# Mutations in a minibinder against an SCP2 domain-containing protein

The target was an SCP2 domain-containing protein from a Candidatus Aminicenantes bacterium.

Target sequence: MAIFRNEEEVRAFFELFLEKIGKSAEASQALHNSGLILHFHLLEPEASVKIDTQSAGSPSGLASSLFFGEEGPQPDLTLEMTAYTLDELWSGKRDIFGALISGKVKISGHMAKASRLVPLLKLIPPIYEETRFEFEKRKTDEL

Starting binder sequence: SRELLERAIEFLQKVFEILDEDGELSVDQVVEQAEDYLPEDAEEIAEALRAVAEESGGEVSPAEIVSALIGVLRRILRRADEEDEDEDQ

Backbone model:
């Protein structure tokens, strides 16, 4: 069972996810403070998503903060993982540091800047769970 | 083992916390932490990190330190898993 069927589902999910983050002042501020262009290079399905975290935390934010495929600026950090690993991490079922040690996540770029995401790591699971629930509900209602 | 993995995770997390708080990271800081988290492996960790610093002429970035630490932790854990398999016989 695939976490995402294709790249279009990845796009729709990340759009909803950032919308949910935008409704949390704490999560929005943490994302904005990181000041990074983050690249999630997902496998199975192959998809690239870039988040400009500074734009995501601003009032003009969401439409200018997400880029897909080959679009968008050069990233500061690239995180490579399967969609299954992303689901484990963002649902809180797998520790990010354990995933780095075991090689399930590969990080490249300006690695020292990854420390800027530490405050955000605590905030992801409940927002991800809410996003996942709403996303799956929308898919069921469309059937 | 599971306990070893948990200590390695805590160690790597501590290293990222130092980097987040200070905005920088040194080999000596990481080596100091290794004694607290993985005392039986601390010498191996220190040797790996100092080797990377030596290859870099004594100037090593936080990214190089973190990468080397992940590598040596993976090696330690892989060796421990092999020992556990032998004990299952």
């Amino acid at each position: 069972m695939a976490i995402f069927r294709n790249e279009e589902e990845v796009r729709a999910f990340f759009e909803l996810f950032l919308e949910k983050i935008g409704k949390s002042a704490e999560a929005s501020q943490a994302l904005h403070n990181s000041g990074l262009i983050l690249h999630f290079h997902l496998l199975e399905p192959e998809a690239s998503v870039k988040i400009d975290t500074q734009s995501a935390g601003s009032p003009s934010g969401l439409a200018s903060s997400l880029f897909f495929g080959e679009e968008g600026p050069q990233p500061d950090l690239t995180l490579e993982m399967t969609a299954y690993t992303l689901d484990e991490l963002w649902s809180g079922k797998r520790d990010i540091f354990g995933a780095l040690i075991s090689g399930k996540v590969k990080i490249s770029g300006h690695m020292a800047k990854a420390s800027r995401l530490v405050p955000l790591l605590k905030l992801i699971p409940p927002i991800y769970e809410e996003t996942r629930f709403e996303f799956e509900k929308r898919k069921t209602d469309e059937l | 083992s599971r306990e070893l993995l948990e200590r390695a995770i805590e160690f790597l997390q501590k290293v990222f916390e130092i980097l987040d708080e200070d905005g920088e990271l040194s080999v000596d800081q990481v080596v100091e932490q290794a004694e607290d988290y993985l005392p039986e492996d601390a010498e191996e960790i220190a040797e790996a990190l100092r080797a990377v610093a030596e290859e870099s002429g004594g100037e090593v970035s936080p990214a190089e330190i973190v990468s080397a630490l992940i590598g040596v932790l993976r090696r330690i854990l892989r060796r421990a898993d092999e020992e556990d398999e032998d004990e299952d016989q």

Nothing here was measured; every structure and every effect on binding is a prediction.

## Helix 1

The design carrying p.Ile9Tyr was predicted to bind more loosely than its parent, the best design so far and at this stage the starting sequence. Ile9 lay against target Asp95, Phe97 and Gly98. Tyrosine kept these neighbors and added target Ile101, while binder Leu12 and Phe16 also gained contacts. The added contacts did not explain the decline, although a large ring may fit poorly so close to the target backbone at Gly98.

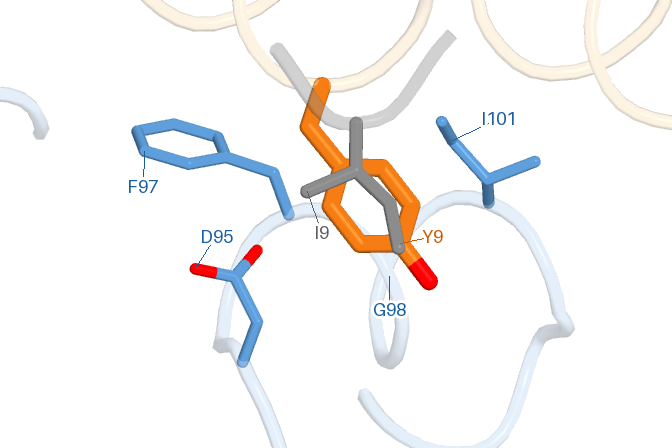
Close-up of p.Ile9Tyr with target Asp95, Phe97, Gly98 and Ile101, showing the old side chain in gray, the new one in orange and target residues in blue. In every panel, a dashed line is a polar contact in that particular model; the text counts only contacts that most of the models share.

The p.Asp20Tyr variant was a better predicted binder than the parent. Aspartate had touched only target Ser115, whereas tyrosine extended to Arg116 and Pro119, and binder Leu12 gained contact with target Leu100. The ring probably covered proline and the aliphatic part of arginine better than a short carboxylate could. This design became the parent.

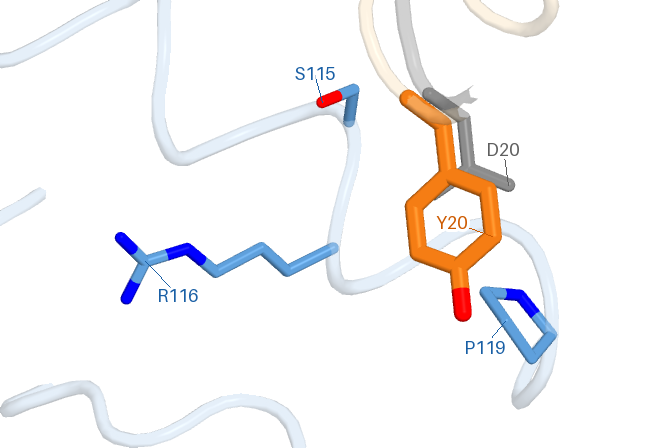
Close-up of p.Asp20Tyr with target Ser115, Arg116 and Pro119.

With p.Phe16Leu, predicted affinity fell sharply. Phe16 in helix 1 had spanned target Phe97 and Ser115, but leucine reached only Phe97. Binder Leu12 and Ile70 both lost target Leu100, though Leu77 gained Ile101. The shorter side chain apparently left a gap that disturbed the surrounding packing.

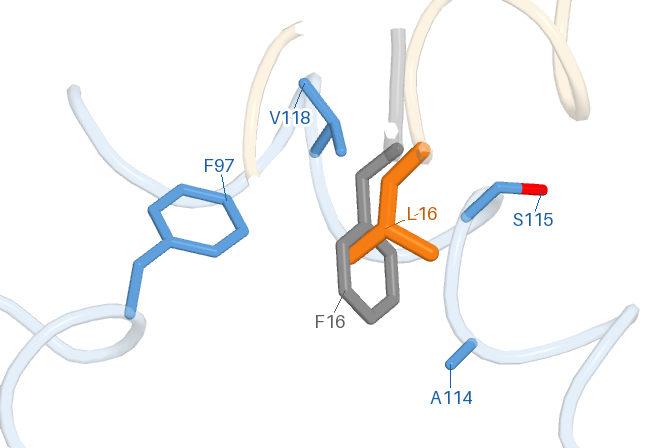
Close-up of p.Phe16Leu with target Phe97, Ala114, Ser115 and Val118.

Variant p.Gln13Phe behaved as a severely compromised binder in the predictions. Both side chains rested against target Phe97, so the ring found no new partner, and binder Leu12 lost target Leu100. A rigid, nonpolar group may have been ill suited to this position, but the contacts alone did not account for so large a drop.

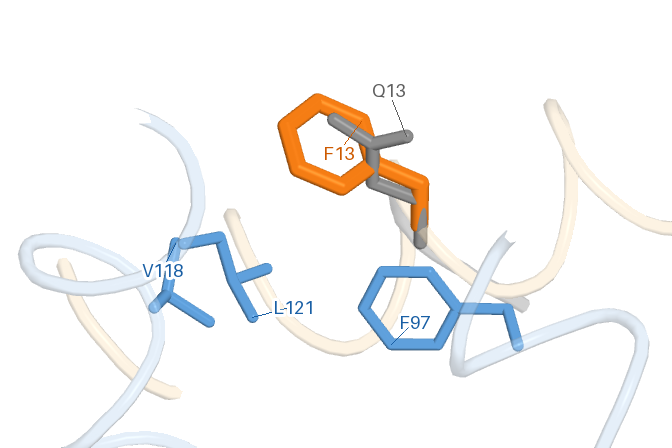
Close-up of p.Gln13Phe with target Phe97, Val118 and Leu121.

## Helix 4 near target Ile101

With p.Leu73Arg, the binder was expected to hold the target far more loosely. Leu73 had made a nonpolar contact with target Ile101. The arginine variant could not be placed reliably on the target, so its contacts were unknown. A long, charged side chain plausibly could not be accommodated against this hydrophobic surface.

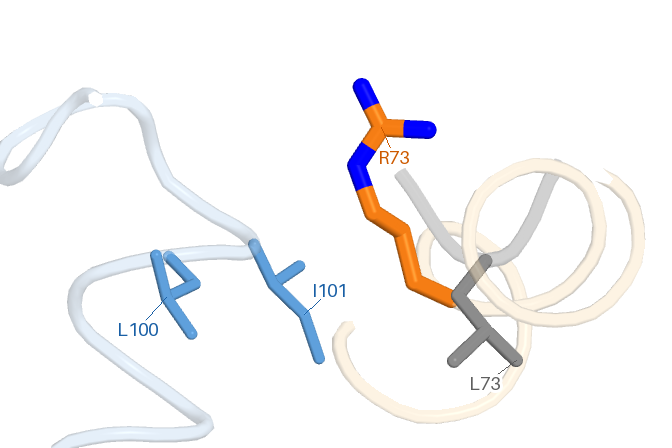
Close-up of p.Leu73Arg with target Leu100 and Ile101.

The p.Arg74Leu variant was a much worse predicted binder than the parent. Arg74 had lain against target Ile101 and donated hydrogen bonds to the backbone of Leu100 and Ile101. Leucine, whose side chain cannot form such bonds, touched Ser102 instead. Binder Leu5 and Leu77 picked up contacts with target Ile101, but these apparently did not replace the polar anchor.

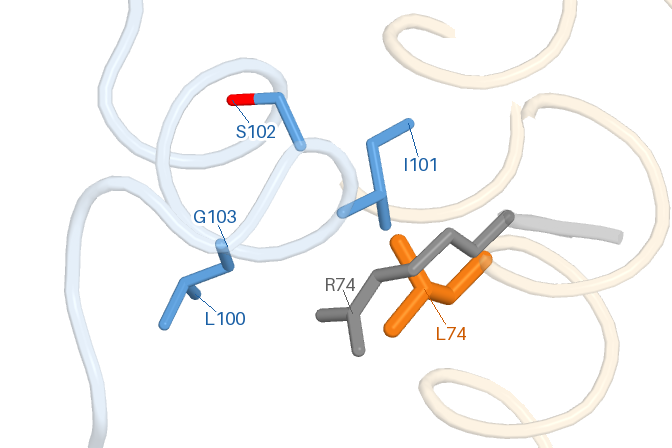
Close-up of p.Arg74Leu with target Leu100, Ile101, Ser102 and Gly103.

## The later turns of helix 1

Computed affinity was greatly diminished by p.Phe16Ala. The binder adopted a different pose, in which Ala16 touched target Ile101 instead of the Phe97 and Ser115 contacted by phenylalanine. This suggested that bulk at position 16 helped to set the orientation of the whole binder.

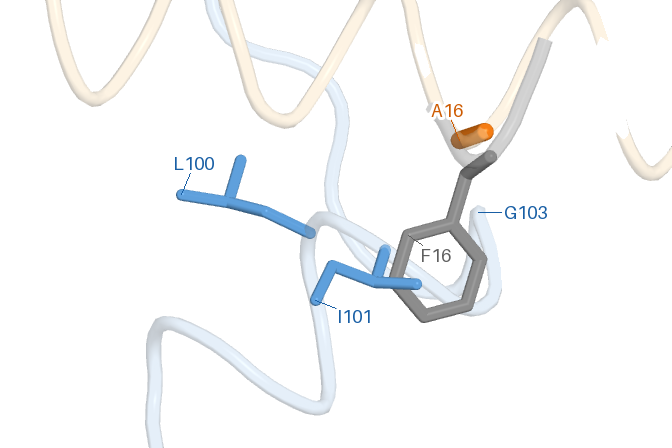
Close-up of p.Phe16Ala with target Leu100, Ile101 and Gly103, with the old binder laid onto the new pose.

Variant p.Leu19Tyr was modelled as a substantially weaker binder. Leu19 had sat against target Ala112 and Ser115. Tyrosine retained only Ala112, and binder Leu12 lost its contact with target Leu100. The ring may have been too large to settle against these small residues without shifting the helix.

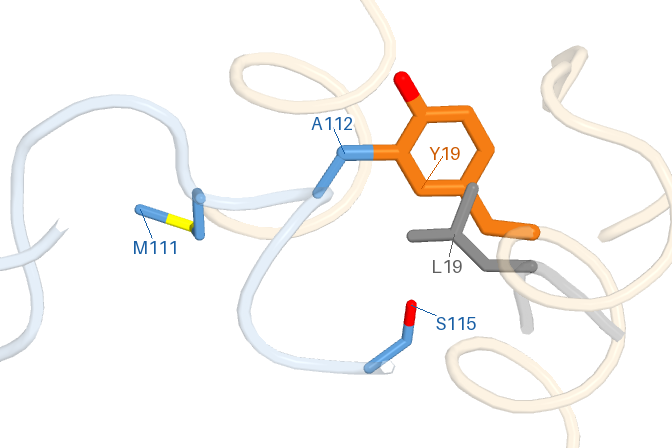
Close-up of p.Leu19Tyr with target Met111, Ala112 and Ser115.

## Around target Met111 and Phe97

The p.Ala63Ser design was predicted to bind more tightly than the parent. Ala63, in helix 4, had simply touched target Met111. Serine preserved that contact and added hydrogen bonds to the backbone of Met111 and Ala112. Its hydroxyl probably satisfied exposed backbone groups at the start of a target helix while adding little bulk. The mutation joined Tyr20 in the new parent.

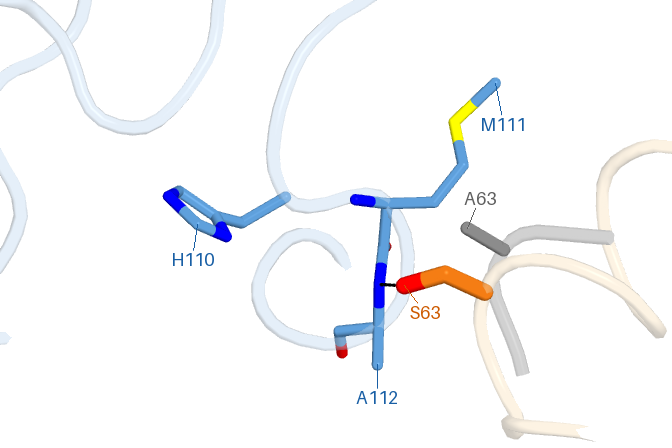
Close-up of p.Ala63Ser with target His110, Met111 and Ala112.

The p.Gln13Met variant was a worse predicted binder than the parent. Methionine contacted target Phe97 just as glutamine had, so the contacts offered no explanation. Together with the phenylalanine result, the decline suggested that position 13 preferred a polar tip.

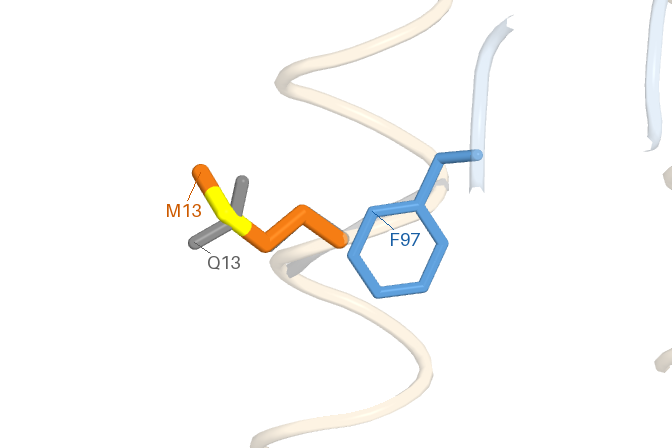
Close-up of p.Gln13Met with target Phe97.

Predicted affinity was essentially retained with p.Pro62Ser. Proline and serine at this helix 4 position each only grazed target Ala112, which probably left little to gain or lose. The parent kept proline.

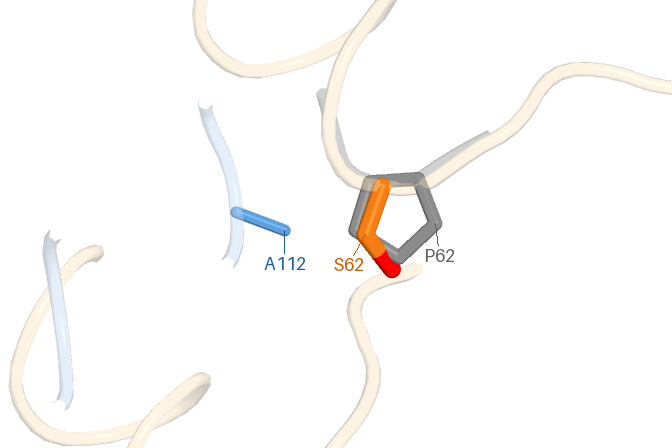
Close-up of p.Pro62Ser with target Ala112.

Variant p.Phe16Ile behaved as a far poorer binder in the model. In the current parent, Phe16 contacted target Phe97, Ala114 and Ser115. Isoleucine missed Ala114, and binder Ile9 lost target Asp95. As with leucine, a short, branched hydrophobic side chain seemed unable to fill the site.

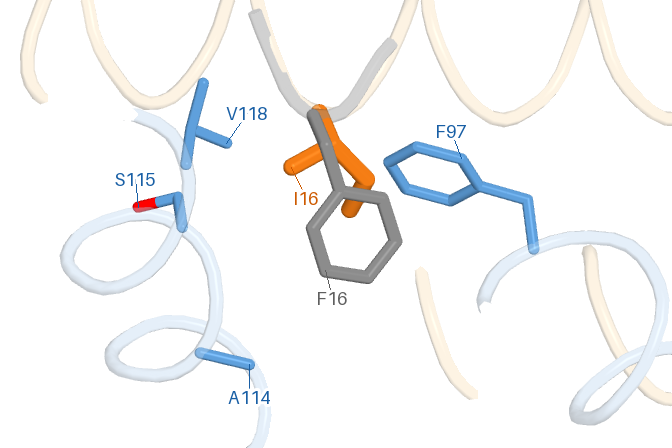
Close-up of p.Phe16Ile with target Phe97, Ala114, Ser115 and Val118.

The p.Gln13Arg design was expected to bind about as tightly as the parent. Arginine maintained the contact with target Phe97 and formed a salt bridge to Asp95. Its tolerance fitted a preference for a long, polar side chain, while the cost of desolvating the charges may have offset the ion pair. Gln13 was kept.

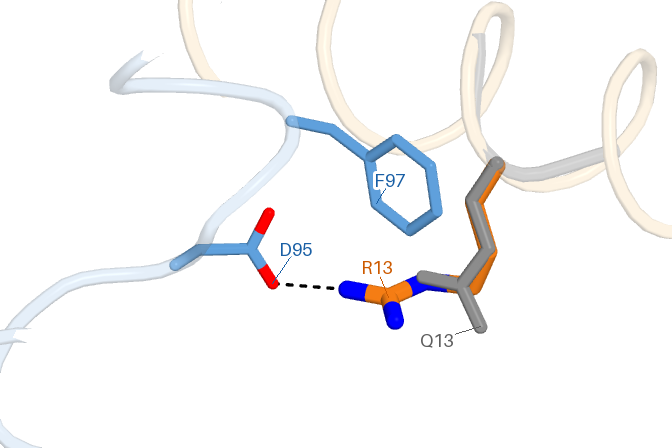
Close-up of p.Gln13Arg with target Asp95 and Phe97.

The p.Phe16Met variant was roughly as good a predicted binder as the parent. Methionine reproduced the contacts with target Phe97, Ala114 and Ser115, although binder Arg74 lost its hydrogen bond to the target Ile101 backbone. Set beside leucine, isoleucine and alanine, this result suggested that position 16 needed hydrophobic reach more than aromaticity. Phenylalanine remained in the parent.

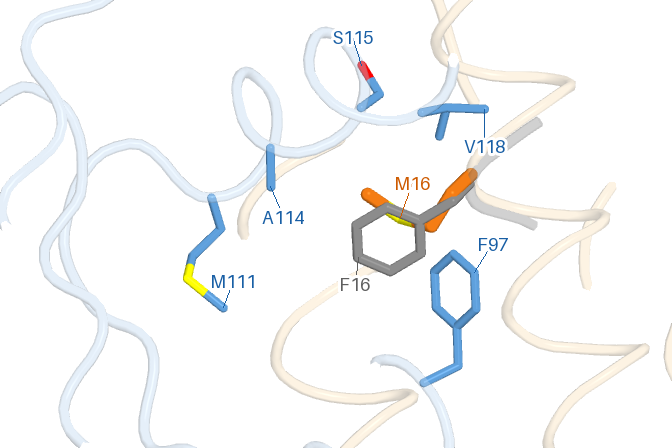
Close-up of p.Phe16Met with target Phe97, Met111, Ala114, Ser115 and Val118.

Computed affinity was little changed by p.Ser67Val. Ser67 in helix 4 had only brushed target Met111, and valine made a fuller contact with it. The extra nonpolar surface was perhaps too small to matter, and the mutation was not carried forward.

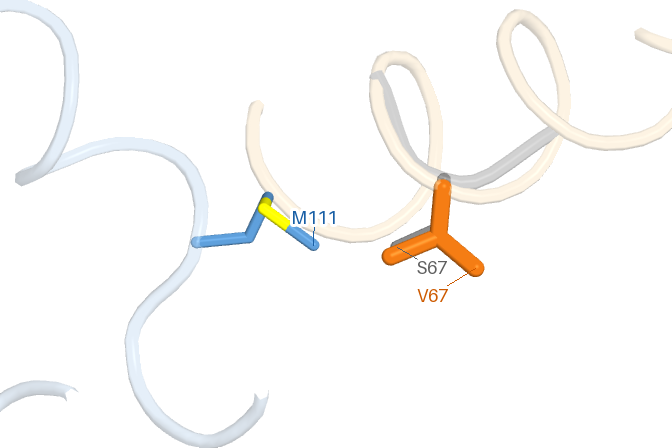
Close-up of p.Ser67Val with target Met111.

## Along target Asp95 to Ser102

Variant p.Leu5Met+p.Ile9Thr+p.Leu77Val behaved as an improved binder in the predictions. In helix 1, Leu5 had made no stable contact, whereas Met5 reached target Ile101 and Ser102. Thr9, branched like isoleucine but smaller and more polar, kept target Asp95, Phe97 and Gly98 as neighbors. In helix 4, Val77 lay against target Ile101, which Leu77 had scarcely reached. Fuller enclosure of Ile101 was a plausible cause, but no mutation was tested alone, so none could be credited individually. All three entered the parent.

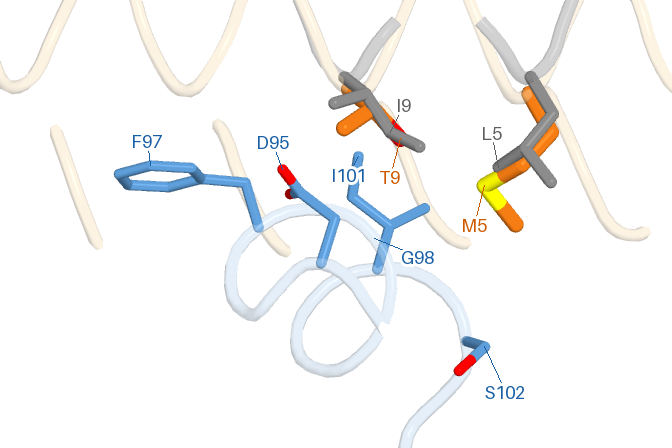
Close-up of p.Leu5Met and p.Ile9Thr with target Asp95, Phe97, Gly98, Ile101 and Ser102.

On this background, p.Gln13Arg was predicted to bind much like the parent. Arginine again preserved the contact with target Phe97 and added a salt bridge to Asp95, apparently without net benefit. Glutamine was retained.

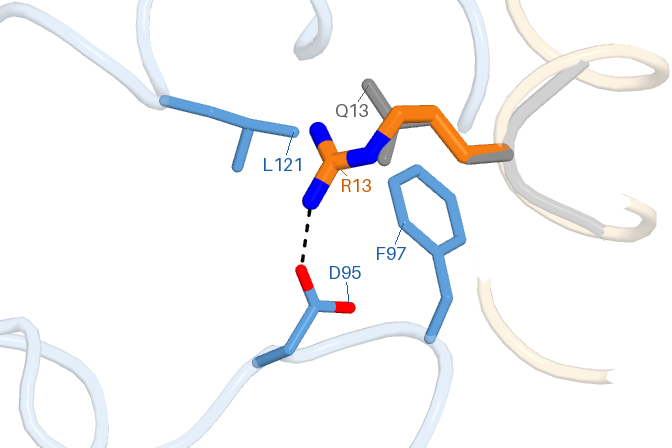
Close-up of p.Gln13Arg with target Asp95, Phe97 and Leu121.

## The complete interface

The best design overall was p.Leu5Met+p.Ile9Thr+p.Asp20Tyr+p.Ala63Ser+p.Leu77Val. It was predicted to bind far better than the starting design, and its interface was modelled with confidence.

Final binder sequence: SRELMERATEFLQKVFEILYEDGELSVDQVVEQAEDYLPEDAEEIAEALRAVAEESGGEVSPSEIVSALIGVLRRIVRRADEEDEDEDQ

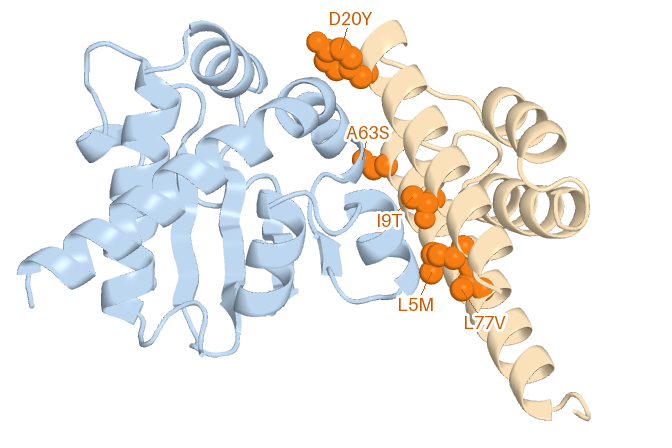
The final complex, with the target in pale blue, the binder in pale orange and the side chains that differ from the start as orange spheres.

The predictions favored a largely hydrophobic interface built from binder helices 1 and 4. Met5, Leu12, Ile70, Leu73 and Val77 together covered the target patch formed by Phe97, Leu100 and Ile101, with Thr9 beside Gly98 and Val66 against Met111. Position 16 called for phenylalanine or methionine, long enough to span target Phe97, Ala114 and Ser115. Leucine suited position 19, and tyrosine at position 20 extended the interface to target Arg116 and Pro119.

Polar side chains were favored where they met the target backbone: Ser63 at Met111 and Ala112, and Arg74 at Leu100 and Ile101. Position 13 did best with glutamine or arginine, while positions 62 and 67 were indifferent to the substitutions tried. The predictions argued against tyrosine at positions 9 and 19, nonpolar replacements at 13 and 74, small or branched aliphatic residues at 16, and arginine at 73.